A binder for this site on an enoyl-CoA hydratase/isomerase from Sphingomonadaceae had to satisfy two kinds of chemistry at once. A largely hydrophobic stretch of helix offered surface to bury, while the nearby loops carried charged and polar groups that would need new partners if they were shielded from water. The starting binder was a 124-residue nanobody, which reached the site mainly through its three variable loops, CDR1, CDR2 and CDR3. All structures and binding effects described here came from computation, and none was measured.

Target sequence: MSINVTLERDHHVAKIHFSKPPHNFACPDLMRQIADALYKVDSDPALRCSVLTSQGRSFCAGADLAGDTAIAGSGGMAAISKLYNQAERMFRRRKPIIAGVQGAAIGAGLGLAMAADFRVADATTRLSANFTRLGFHPGFALTYTLPRLLGEQRASWMMLSSERVKGETALSWGLVDRMVDEGTVAEEALAMAHEIAGNAPLALLAVRRTLMDGTANAAVAAMRREHAEQTALRATADYAEGVASVFERRPAHFIGS

Starting nanobody sequence: QVQLQESGGGLVQAGDSLRLSCAASGRTSILLAMGWFRQAPGKEREFVAGILLSVGPTHYADFVKGRFTISRDNVKNTVYLQMNSLKPEDTAVYYCAARSGVAAADDEEGYNYWGQGTQVTVSS

Predicted structure:
């Protein structure tokens, strides 16, 4: 498993590119490296805006948080906690991110995409908070970030129904900000970042600070509630059924325990 | 880090049986599922069979048609592929794969860890 996160400079824009083949599943170490890169951007007065892109067919198809096996015990919830500790560092950053979101942004991957200020999509983009299909609970501050962006009704529908949202609908809902030709999300994200970075850097910092006041604390509070609910639901028979149903490509049969 | 080591490949005649083994070592506590893929010369790699490690649900490619059975030994961290009624068309390199994320059994891109492969050759 080879994680690679690079930070390159293009004038006043930081280009942060991550890879964790094959699907860029979020894990504590990947999130730590992204957060480390964002900290470097925050410290560099020449950098005004970041672009976040990923290698491969999917932006981030979920979390690499290993289930309970008969061999392994319950280690997956500790990994979720470590992942959310690193996600907090993203929410406390000072400068804006434009995310290029090709392919899947699912579960924790949607959480990562929502931690960015703006999102660019193409025809391959699929966004989902599909936790209830698995008998699980949203995480990565989605119970805060989705309602804040979409309003309570669309966010509730998305999180309760597990509906997968594609580019055209995502654009119409404001879930993504631009829709571009397949394979060009990184180019458009870079163009948007340069548009922001052409403006006065101290004003950019001040405006973002005003707009985002209190949001980092709210995201952290949401992740604590989400983690507690995830811990409880992971122990249910329905969670085990949800995982099996996805594995076998069949409808789940949930029983309420 | 997880390492996978396949064994049990070889040369057999059509109609014979063969059992492949895949031993997982390292941080196996992160694994949710394991599976088998195969690649014949000049063809793309294709799914054969998969198993969830905790509760044991299995899934098979259509071409298997009951000829192959996947199983596990959680004490040994080992997954087996019992291959019966082998045909020349089953000749391929067989790869063991494992993953820690939730996805369909046949989603090749969902598998994070791969073995080096073991050759199975079925002569007529």
């Amino acid at each position: 498993m080879s994680i690679n996160v690079t930070l390159e400079r293009d004038h006043h824009v930081a280009k942060i590119h991550f890879s964790k083949p094959p699907h860029n599943f979020a894990c504590p170490d990947l999130m730590r490296q992204i957060a480390d890169a964002l900290y470097k951007v925050d410290s560099d007065p020449a950098l005004r805006c970041s672009v976040l892109t990923s290698q491969g067919r999917s932006f981030c198809a979920g979390a690499d948080l290993a289930g309970d096996t008969a061999i392994a015990g319950s280690g997956g919830m500790a990994a979720i906690s470590k992942l959310y500790n690193q996600a907090e560092r993203m929410f406390r950053r000072r400068k804006p991110i434009i995310a290029g979101v090709q392919g899947a942004a699912i579960g924790a991957g949607l959480g990562l995409a929502m931690a960015a200020d703006f999102r660019v999509a193409d025809a391959t983009t699929r966004l989902s908070a599909n936790f209830t299909r698995l008998g699980f609970h949203p995480g990565f501050a989605l119970t805060y970030t989705l309602p804040r962006l979409l309003g309570e009704q669309r966010a509730s529908w998305m999180m309760l129904s597990s509906e997968r949202v594609k580019g055209e609908t995502a654009l119409s809902w404001g879930l993504v900000d631009r829709m571009v030709d397949e394979g060009t999300v990184a180019e458009e994200a870079l163009a948007m970042a340069h548009e922001i970075a052409g403006n006065a850097p101290l004003a950019l910092l001040a405006v973002r600070r005003t707009l985002m006041d209190g949001t980092a604390n709210a995201a952290v509070a949401a992740m604590r509630r989400e983690h507690a609910e995830q811990t409880a639901l992971r122990a249910t028979a329905d969670y085990a059924e949800g995982v099996a149903s996805v594995f076998e490509r069949r409808p789940a049969h949930f029983i309420g325990s | 880090q997880v390492q996978l080591q396949e064994s049990g490949g070889g040369l057999v005649q059509a109609g014979d049986s063969l059992r492949l083994s895949c031993a997982a070592s390292g941080r196996t506590s992160i694994l949710l599922a394991m599976g088998w893929f195969r690649q014949a010369p000049g063809k793309e790699r294709e799914f054969v069979a998969g198993i969830l490690l905790s509760v044991g649900p299995t899934h098979y490619a259509d071409f298997v048609k009951g000829r192959f059975t996947i199983s596990r030994d959680n004490v040994k961290n080992t997954v087996y592929l019992q291959m019966n009624s082998l045909k020349p068309e089953d000749t391929a390199v067989y790869y063991c794969a494992a993953r820690s994320g939730v996805a369909a059994a046949d989603d090749e891109e969902g598998y994070n860890y791969w073995g080096q492969g073991t050759q199975v050759t079925v002569s007529s």

Residues are numbered sequentially along each chain, without an antibody numbering scheme. Every substitution was made in the binder, on the best design so far.

## Round 1: Position 57

Pro57Tyr replaced a CDR2 proline that rested against Ala244 of the target helix. The model's output for this variant was impaired binding.

Tyrosine still lay against Ala244 and gained no other partner. The larger ring may have fitted less well, or the loop may have missed proline's rigidity.

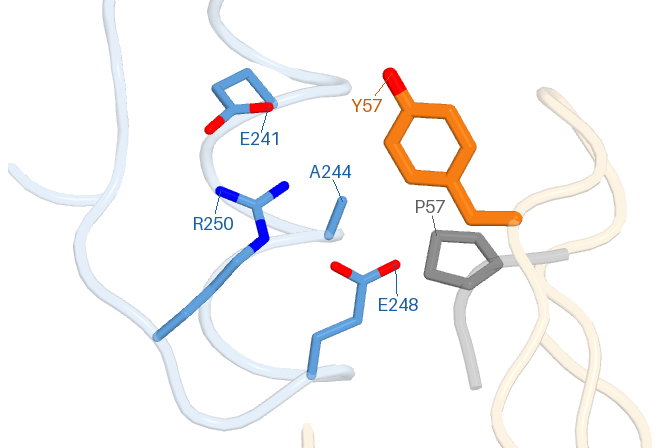
Pro57Tyr with target Glu241, Ala244, Glu248 and Arg250, showing the old side chain in gray, the new one in orange and the target residues in blue. These views use one predicted model apiece and draw its polar contacts as dashes; the discussion ignores those that don't recur across predictions.

## Round 2: Positions 29 and 104

Ser29Thr changed a CDR1 residue that grazed target Ala66, Gly67 and Ala72, while Ala104Tyr changed a CDR3 residue lying against target Arg249. Together they sent predicted binding down relative to the best design so far, still the starting nanobody.

The variant could not be placed reliably on the target. Tyrosine may have been too bulky beside Arg249, although the threonine could also have contributed.

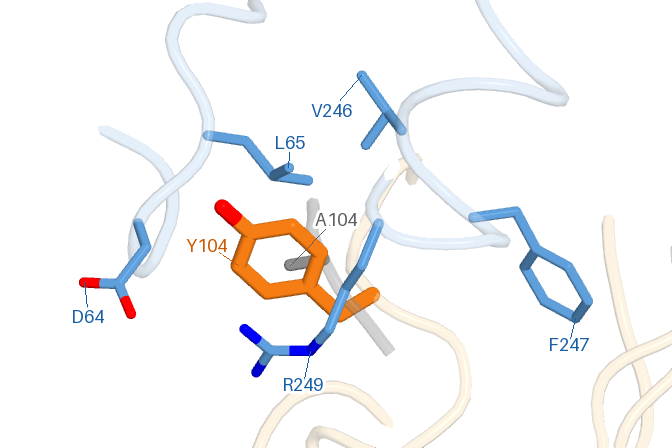
Ala104Tyr with target Asp64, Leu65, Val246, Phe247 and Arg249.

## Round 3: Position 99

Arg99Gly removed a CDR3 side chain that had no consistent contact with the target. In silico, the substitution lowered affinity.

Glycine made no steady contact either, so the interface did not explain the loss. One possibility is that a side chain here helped to hold CDR3 in shape.

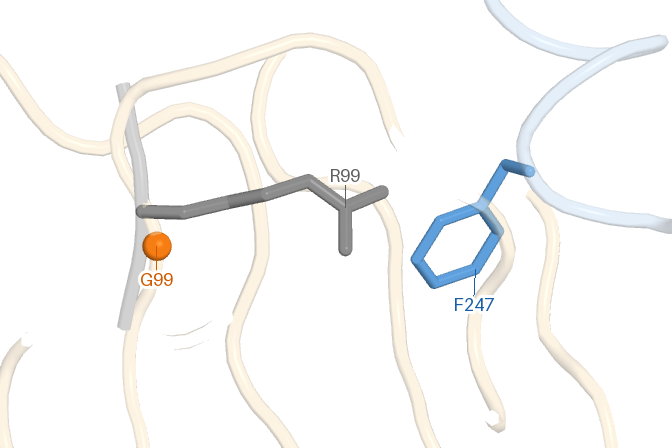
Arg99Gly with target Phe247.

## Round 4: Positions 29, 100 and 106

Ser29Thr, at the edge of the interface, was combined with Ser100Thr and Asp106Gly in CDR3. Ser100 had hydrogen-bonded to target Asp64 and touched Ala66, and Asp106 had formed a salt bridge with target Arg249. What this variant did to predicted binding was reduce it sharply.

No dependable bound arrangement emerged. Threonine retains serine's hydroxyl, whereas glycine cannot pair with arginine, so the missing salt bridge was the likeliest cause, though it was not tested alone.

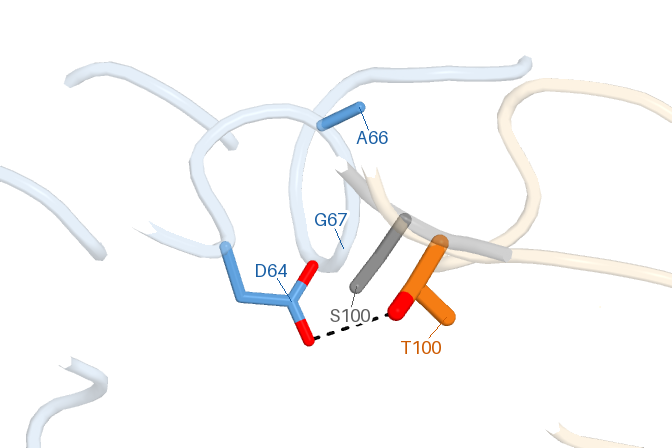
Ser100Thr with target Asp64, Ala66 and Gly67.

## Round 5: Positions 30, 57 and 99

Ile30Val, Pro57Val and Arg99Gln altered all three loops. Ile30 had leaned on target Ala66 and Pro57 on Ala244, while Arg99 had no regular partner. The model reported essentially unaltered binding, and the starting design was retained.

Val30 now met target Gly67 and Asp68, Val57 met Glu248, and Gln99 brushed Phe247. These positions seemed to tolerate gentler changes than those of rounds 1 and 3, although gains and losses might have cancelled.

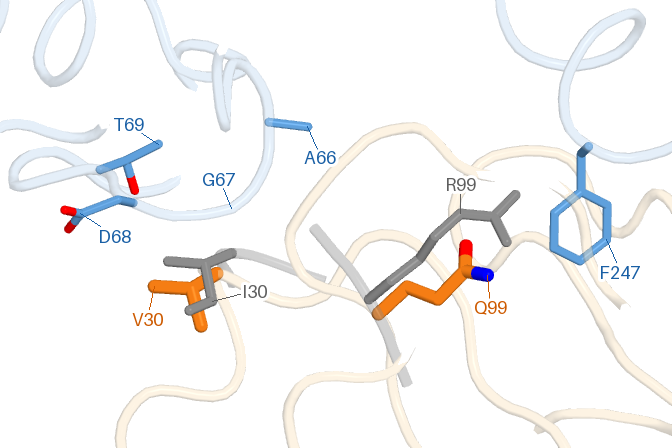
Ile30Val and Arg99Gln with target Ala66, Gly67, Asp68, Thr69 and Phe247.

## Round 6: Positions 52 and 110

Leu52Asn replaced a CDR2 leucine nestled against target Val243, Ala244 and Phe247. It came with Gly110Ala, at a CDR3 residue that only skimmed target His23. With this pair, predicted binding fell far below that of the best design so far.

The position of the binder became uncertain. Asparagine is close to leucine in size, but its amide would find few hydrogen-bond partners on such a nonpolar patch. That mismatch probably mattered, though the alanine might also have strained CDR3.

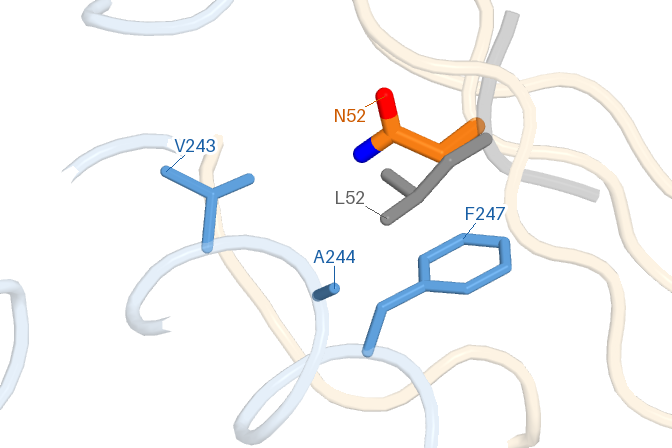
Leu52Asn with target Val243, Ala244 and Phe247.

## Round 7: Positions 59 and 106

His59Phe changed a CDR2 residue in light contact with target Phe247 and Glu248, and Asp106Tyr replaced the salt-bridge partner of target Arg249. In silico, the pair lowered affinity greatly.

The model found no convincing complex. As in round 4, removal of the carboxylate at position 106 accompanied a large loss. This strengthened the case for the salt bridge without excluding a cost from Phe59.

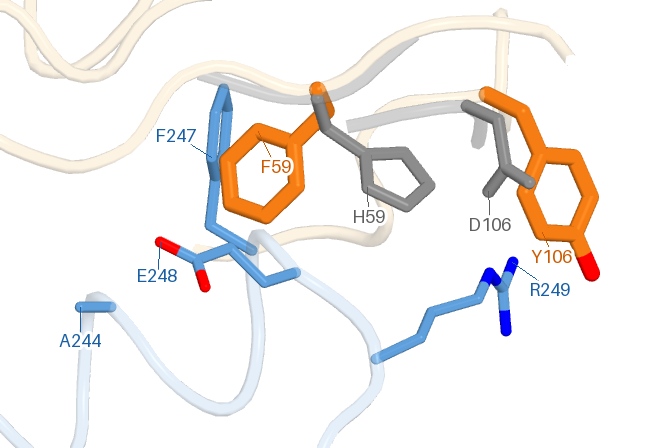
Asp106Tyr and His59Phe, laid onto the earlier design's pose, with target Ala244, Phe247, Glu248 and Arg249.

## Round 8: Position 103

Ala103Gly removed a methyl group from a CDR3 residue that lay just within reach of target Val246 and Phe247. Its predicted effect on binding was to improve it, and the variant became the best design so far.

Glycine kept the same faint contacts, while binder Ser54 in CDR2 gained contact with target Ala70. Because glycine allows backbone angles that are unfavorable for alanine, CDR3 may have settled more comfortably against the helix.

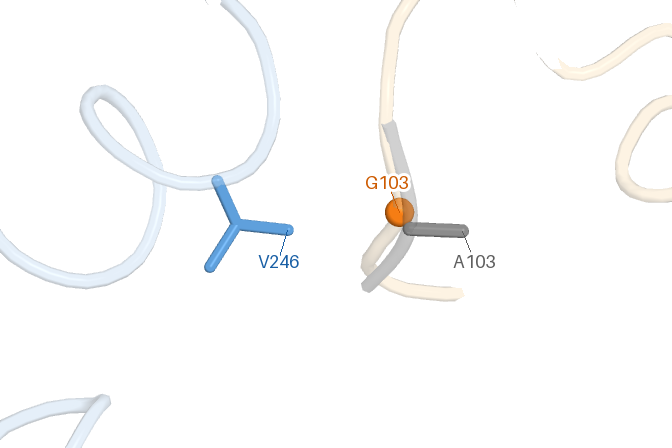
Ala103Gly with target Val246.

## Round 9: Position 50

Gly50Thr added a branched side chain at the start of CDR2, where glycine had only marginal contact with target Phe247. The model's output was severely impaired binding relative to the Gly103 design.

No trustworthy binding geometry was obtained. Since this was a single substitution, the loss belonged to position 50. The absence of a side chain there had probably left room for Phe247 or for neighboring binder residues.

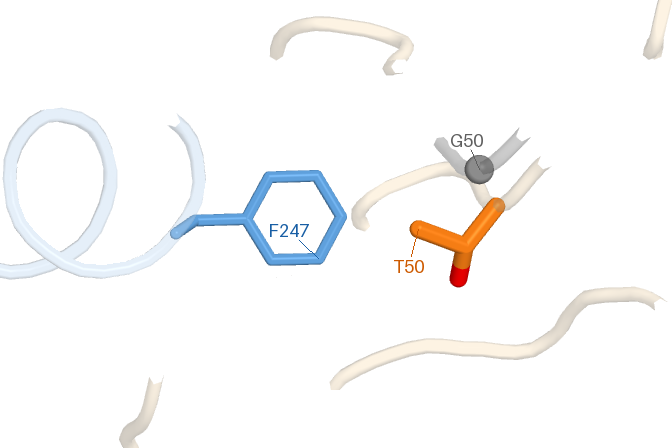
Gly50Thr with target Phe247.

## Round 10: Positions 51, 103 and 109

Ile51Tyr in CDR2 was combined with Gly103Ala and Glu109Thr in CDR3. Ile51 had grazed target Phe247, Gly103 had grazed Val246 and Phe247, and Glu109 had lain against target His23 with a backbone hydrogen bond to it. Predicted binding dropped steeply from that of the best design so far.

Tyr51 and Ala103 made the same slight contacts as their predecessors, and Thr109 hydrogen-bonded to His23, but binder Ser54 lost target Ala70. Reversing round 8 presumably cost something. The bulk at position 51 and the lost charge at 109 could have added to it.

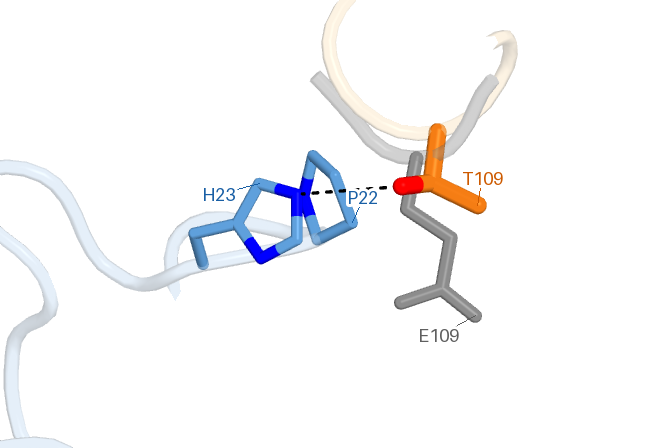
Glu109Thr with target Pro22 and His23.

## Round 11: Positions 100, 101 and 109

Ser100Thr, Gly101Val and Glu109Asp all fell within CDR3. Ser100 had hydrogen-bonded to target Asp64, Gly101 had scarcely reached that residue, and Glu109 had engaged target His23. In silico, the combination raised affinity, and all three substitutions were carried forward with Gly103.

Thr100 kept the hydrogen bond and also touched target Ala66. Val101 fitted against target Phe25 and Asp64, and Asp109 lay against His23 while forming a salt bridge with target Arg57. Elsewhere, binder Leu32 moved from target Val243 to Ile71, and Ser54 lost Ala70.

The gain plausibly came from burying more nonpolar surface while keeping polar groups paired, but no single substitution could be credited. Thr100 was evidently acceptable in this setting, which made it a less likely culprit in round 4.

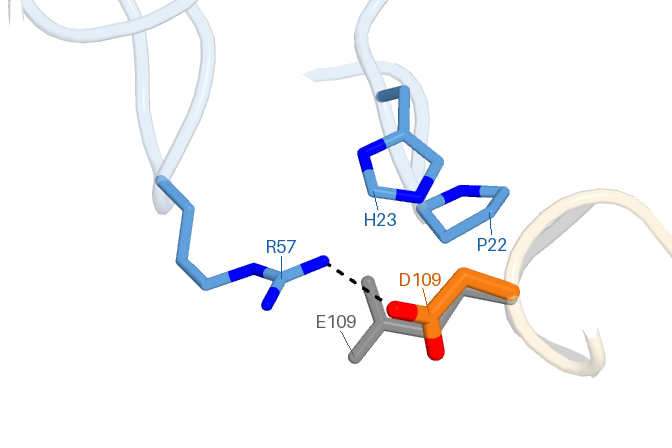
Glu109Asp with target Pro22, His23 and Arg57.

## Round 12: Positions 50 and 113

Gly50Tyr placed a ring where glycine had just reached target Phe247. Tyr113Trp enlarged a CDR3 residue that had brushed target Met1. What the variant did to predicted binding, relative to the round 11 design, was reduce it greatly.

Tyr50 pressed against target Phe247 and Glu248 and hydrogen-bonded to the latter, while Trp113 found no steady partner. Binder Leu32, Arg99 and Val102 also gained contact with Phe247. However, Leu32 lost target Ile71, Val102 lost a contact with target Leu134, and Asp106 no longer lay closely against Arg249.

Taken with round 9, this suggested that a side chain at position 50 disturbed the wider fit, even when it made attractive contacts of its own.

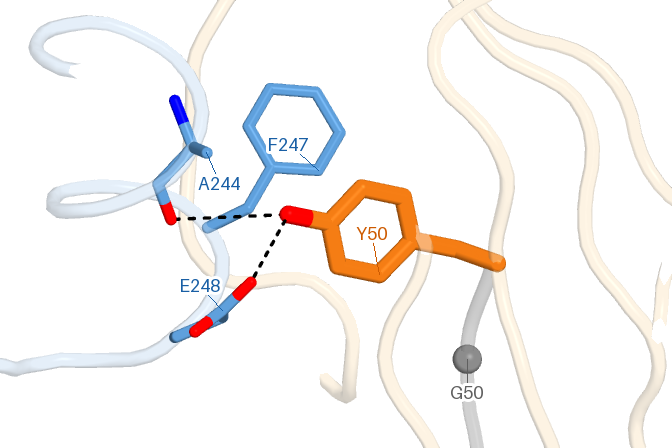
Gly50Tyr with target Ala244, Phe247 and Glu248.

## Round 13: Positions 55 and 104

Val55Thr changed a CDR2 residue with no lasting target contact, and Ala104Pro changed the CDR3 residue resting on target Arg249. The model's output was improved binding, and both substitutions joined the best design so far.

Thr55 lightly touched target Ala240 and Pro104 stayed against Arg249, while binder Val102 lost target Leu134. These contacts did not account for the gain. Proline may have stiffened the loop in a useful shape without the bulk of the tyrosine in round 2, but Thr55 could equally have contributed.

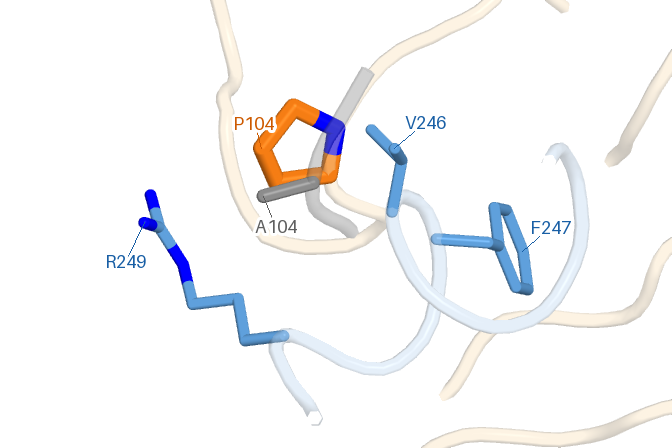
Ala104Pro with target Val246, Phe247 and Arg249.

## Round 14: Positions 32, 33 and 58

Leu32Thr and Ala33Glu in CDR1 were combined with Thr58Ile in CDR2. Leu32 had rested on target Ile71 and Ala33 on Phe247, while Thr58 had skimmed Glu248. Predicted binding went far down against the round 13 design.

Thr32 only grazed target Gly67 and Thr69, Glu33 sat against Phe247, and Ile58 brushed the same ring. Losing a hydrophobic contact and placing a carboxylate against a nonpolar ring were both plausible penalties, but their shares could not be separated.

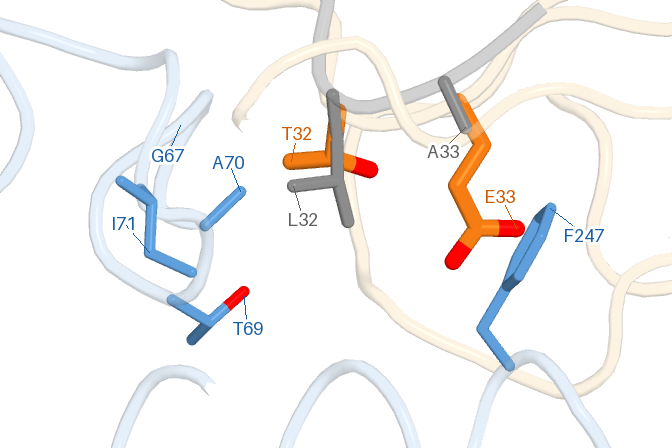
Leu32Thr and Ala33Glu with target Gly67, Thr69, Ala70, Ile71 and Phe247.

## The resulting design

The best design overall was that of round 13, which carried Val55Thr, Ser100Thr, Gly101Val, Ala103Gly, Ala104Pro and Glu109Asp. It was predicted to bind far better than the starting nanobody, and its interface was modelled with confidence.

Final sequence: QVQLQESGGGLVQAGDSLRLSCAASGRTSILLAMGWFRQAPGKEREFVAGILLSTGPTHYADFVKGRFTISRDNVKNTVYLQMNSLKPEDTAVYYCAARTVVGPADDEDGYNYWGQGTQVTVSS

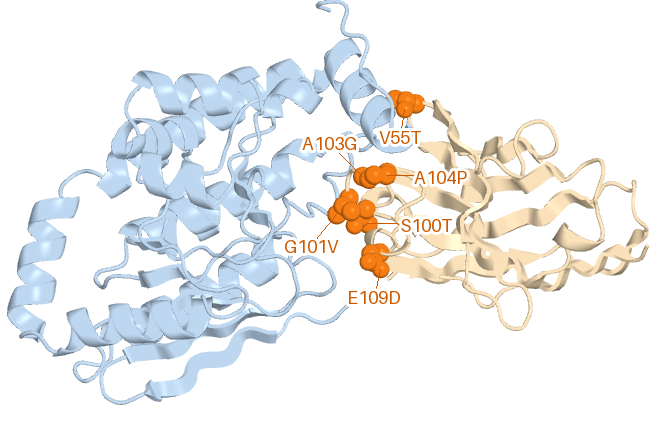
The whole final complex, with the target in pale blue, the binder in pale orange and the side chains that differ from the start as orange spheres.

## What the predictions favored

On the target helix, the predictions favored a close, mostly nonpolar fit around Phe247. Binder Leu52 covered Val243, Ala244 and Phe247, supported by Ala33 on Phe247, Pro57 on Ala244, Val102 on Val243 and Val246, and His59 on Phe247 and Glu248. Ala105 added a backbone-to-backbone hydrogen bond with Phe247. Beside the helix, target Arg249 was best served by an acid at binder position 106 and a compact residue at 104.

On the target's other loops, the favored design offered Asp64 a hydroxyl from Thr100. It placed aliphatic side chains at binder positions 30, 32 and 101, against Ala66 and Gly67, Ile71, and Phe25 and Asp64, respectively. Asp109 finished against target Pro22, so its earlier salt bridge with Arg57 was a less certain feature.

The clearest preferences, each from a single substitution, were for glycine over threonine at binder position 50, glycine over alanine at 103, proline over tyrosine at 57, and arginine over glycine at 99. Combined substitutions argued more tentatively against polar or charged side chains at 32, 33 and 52, a large ring at 104, and removal of the acid at 106.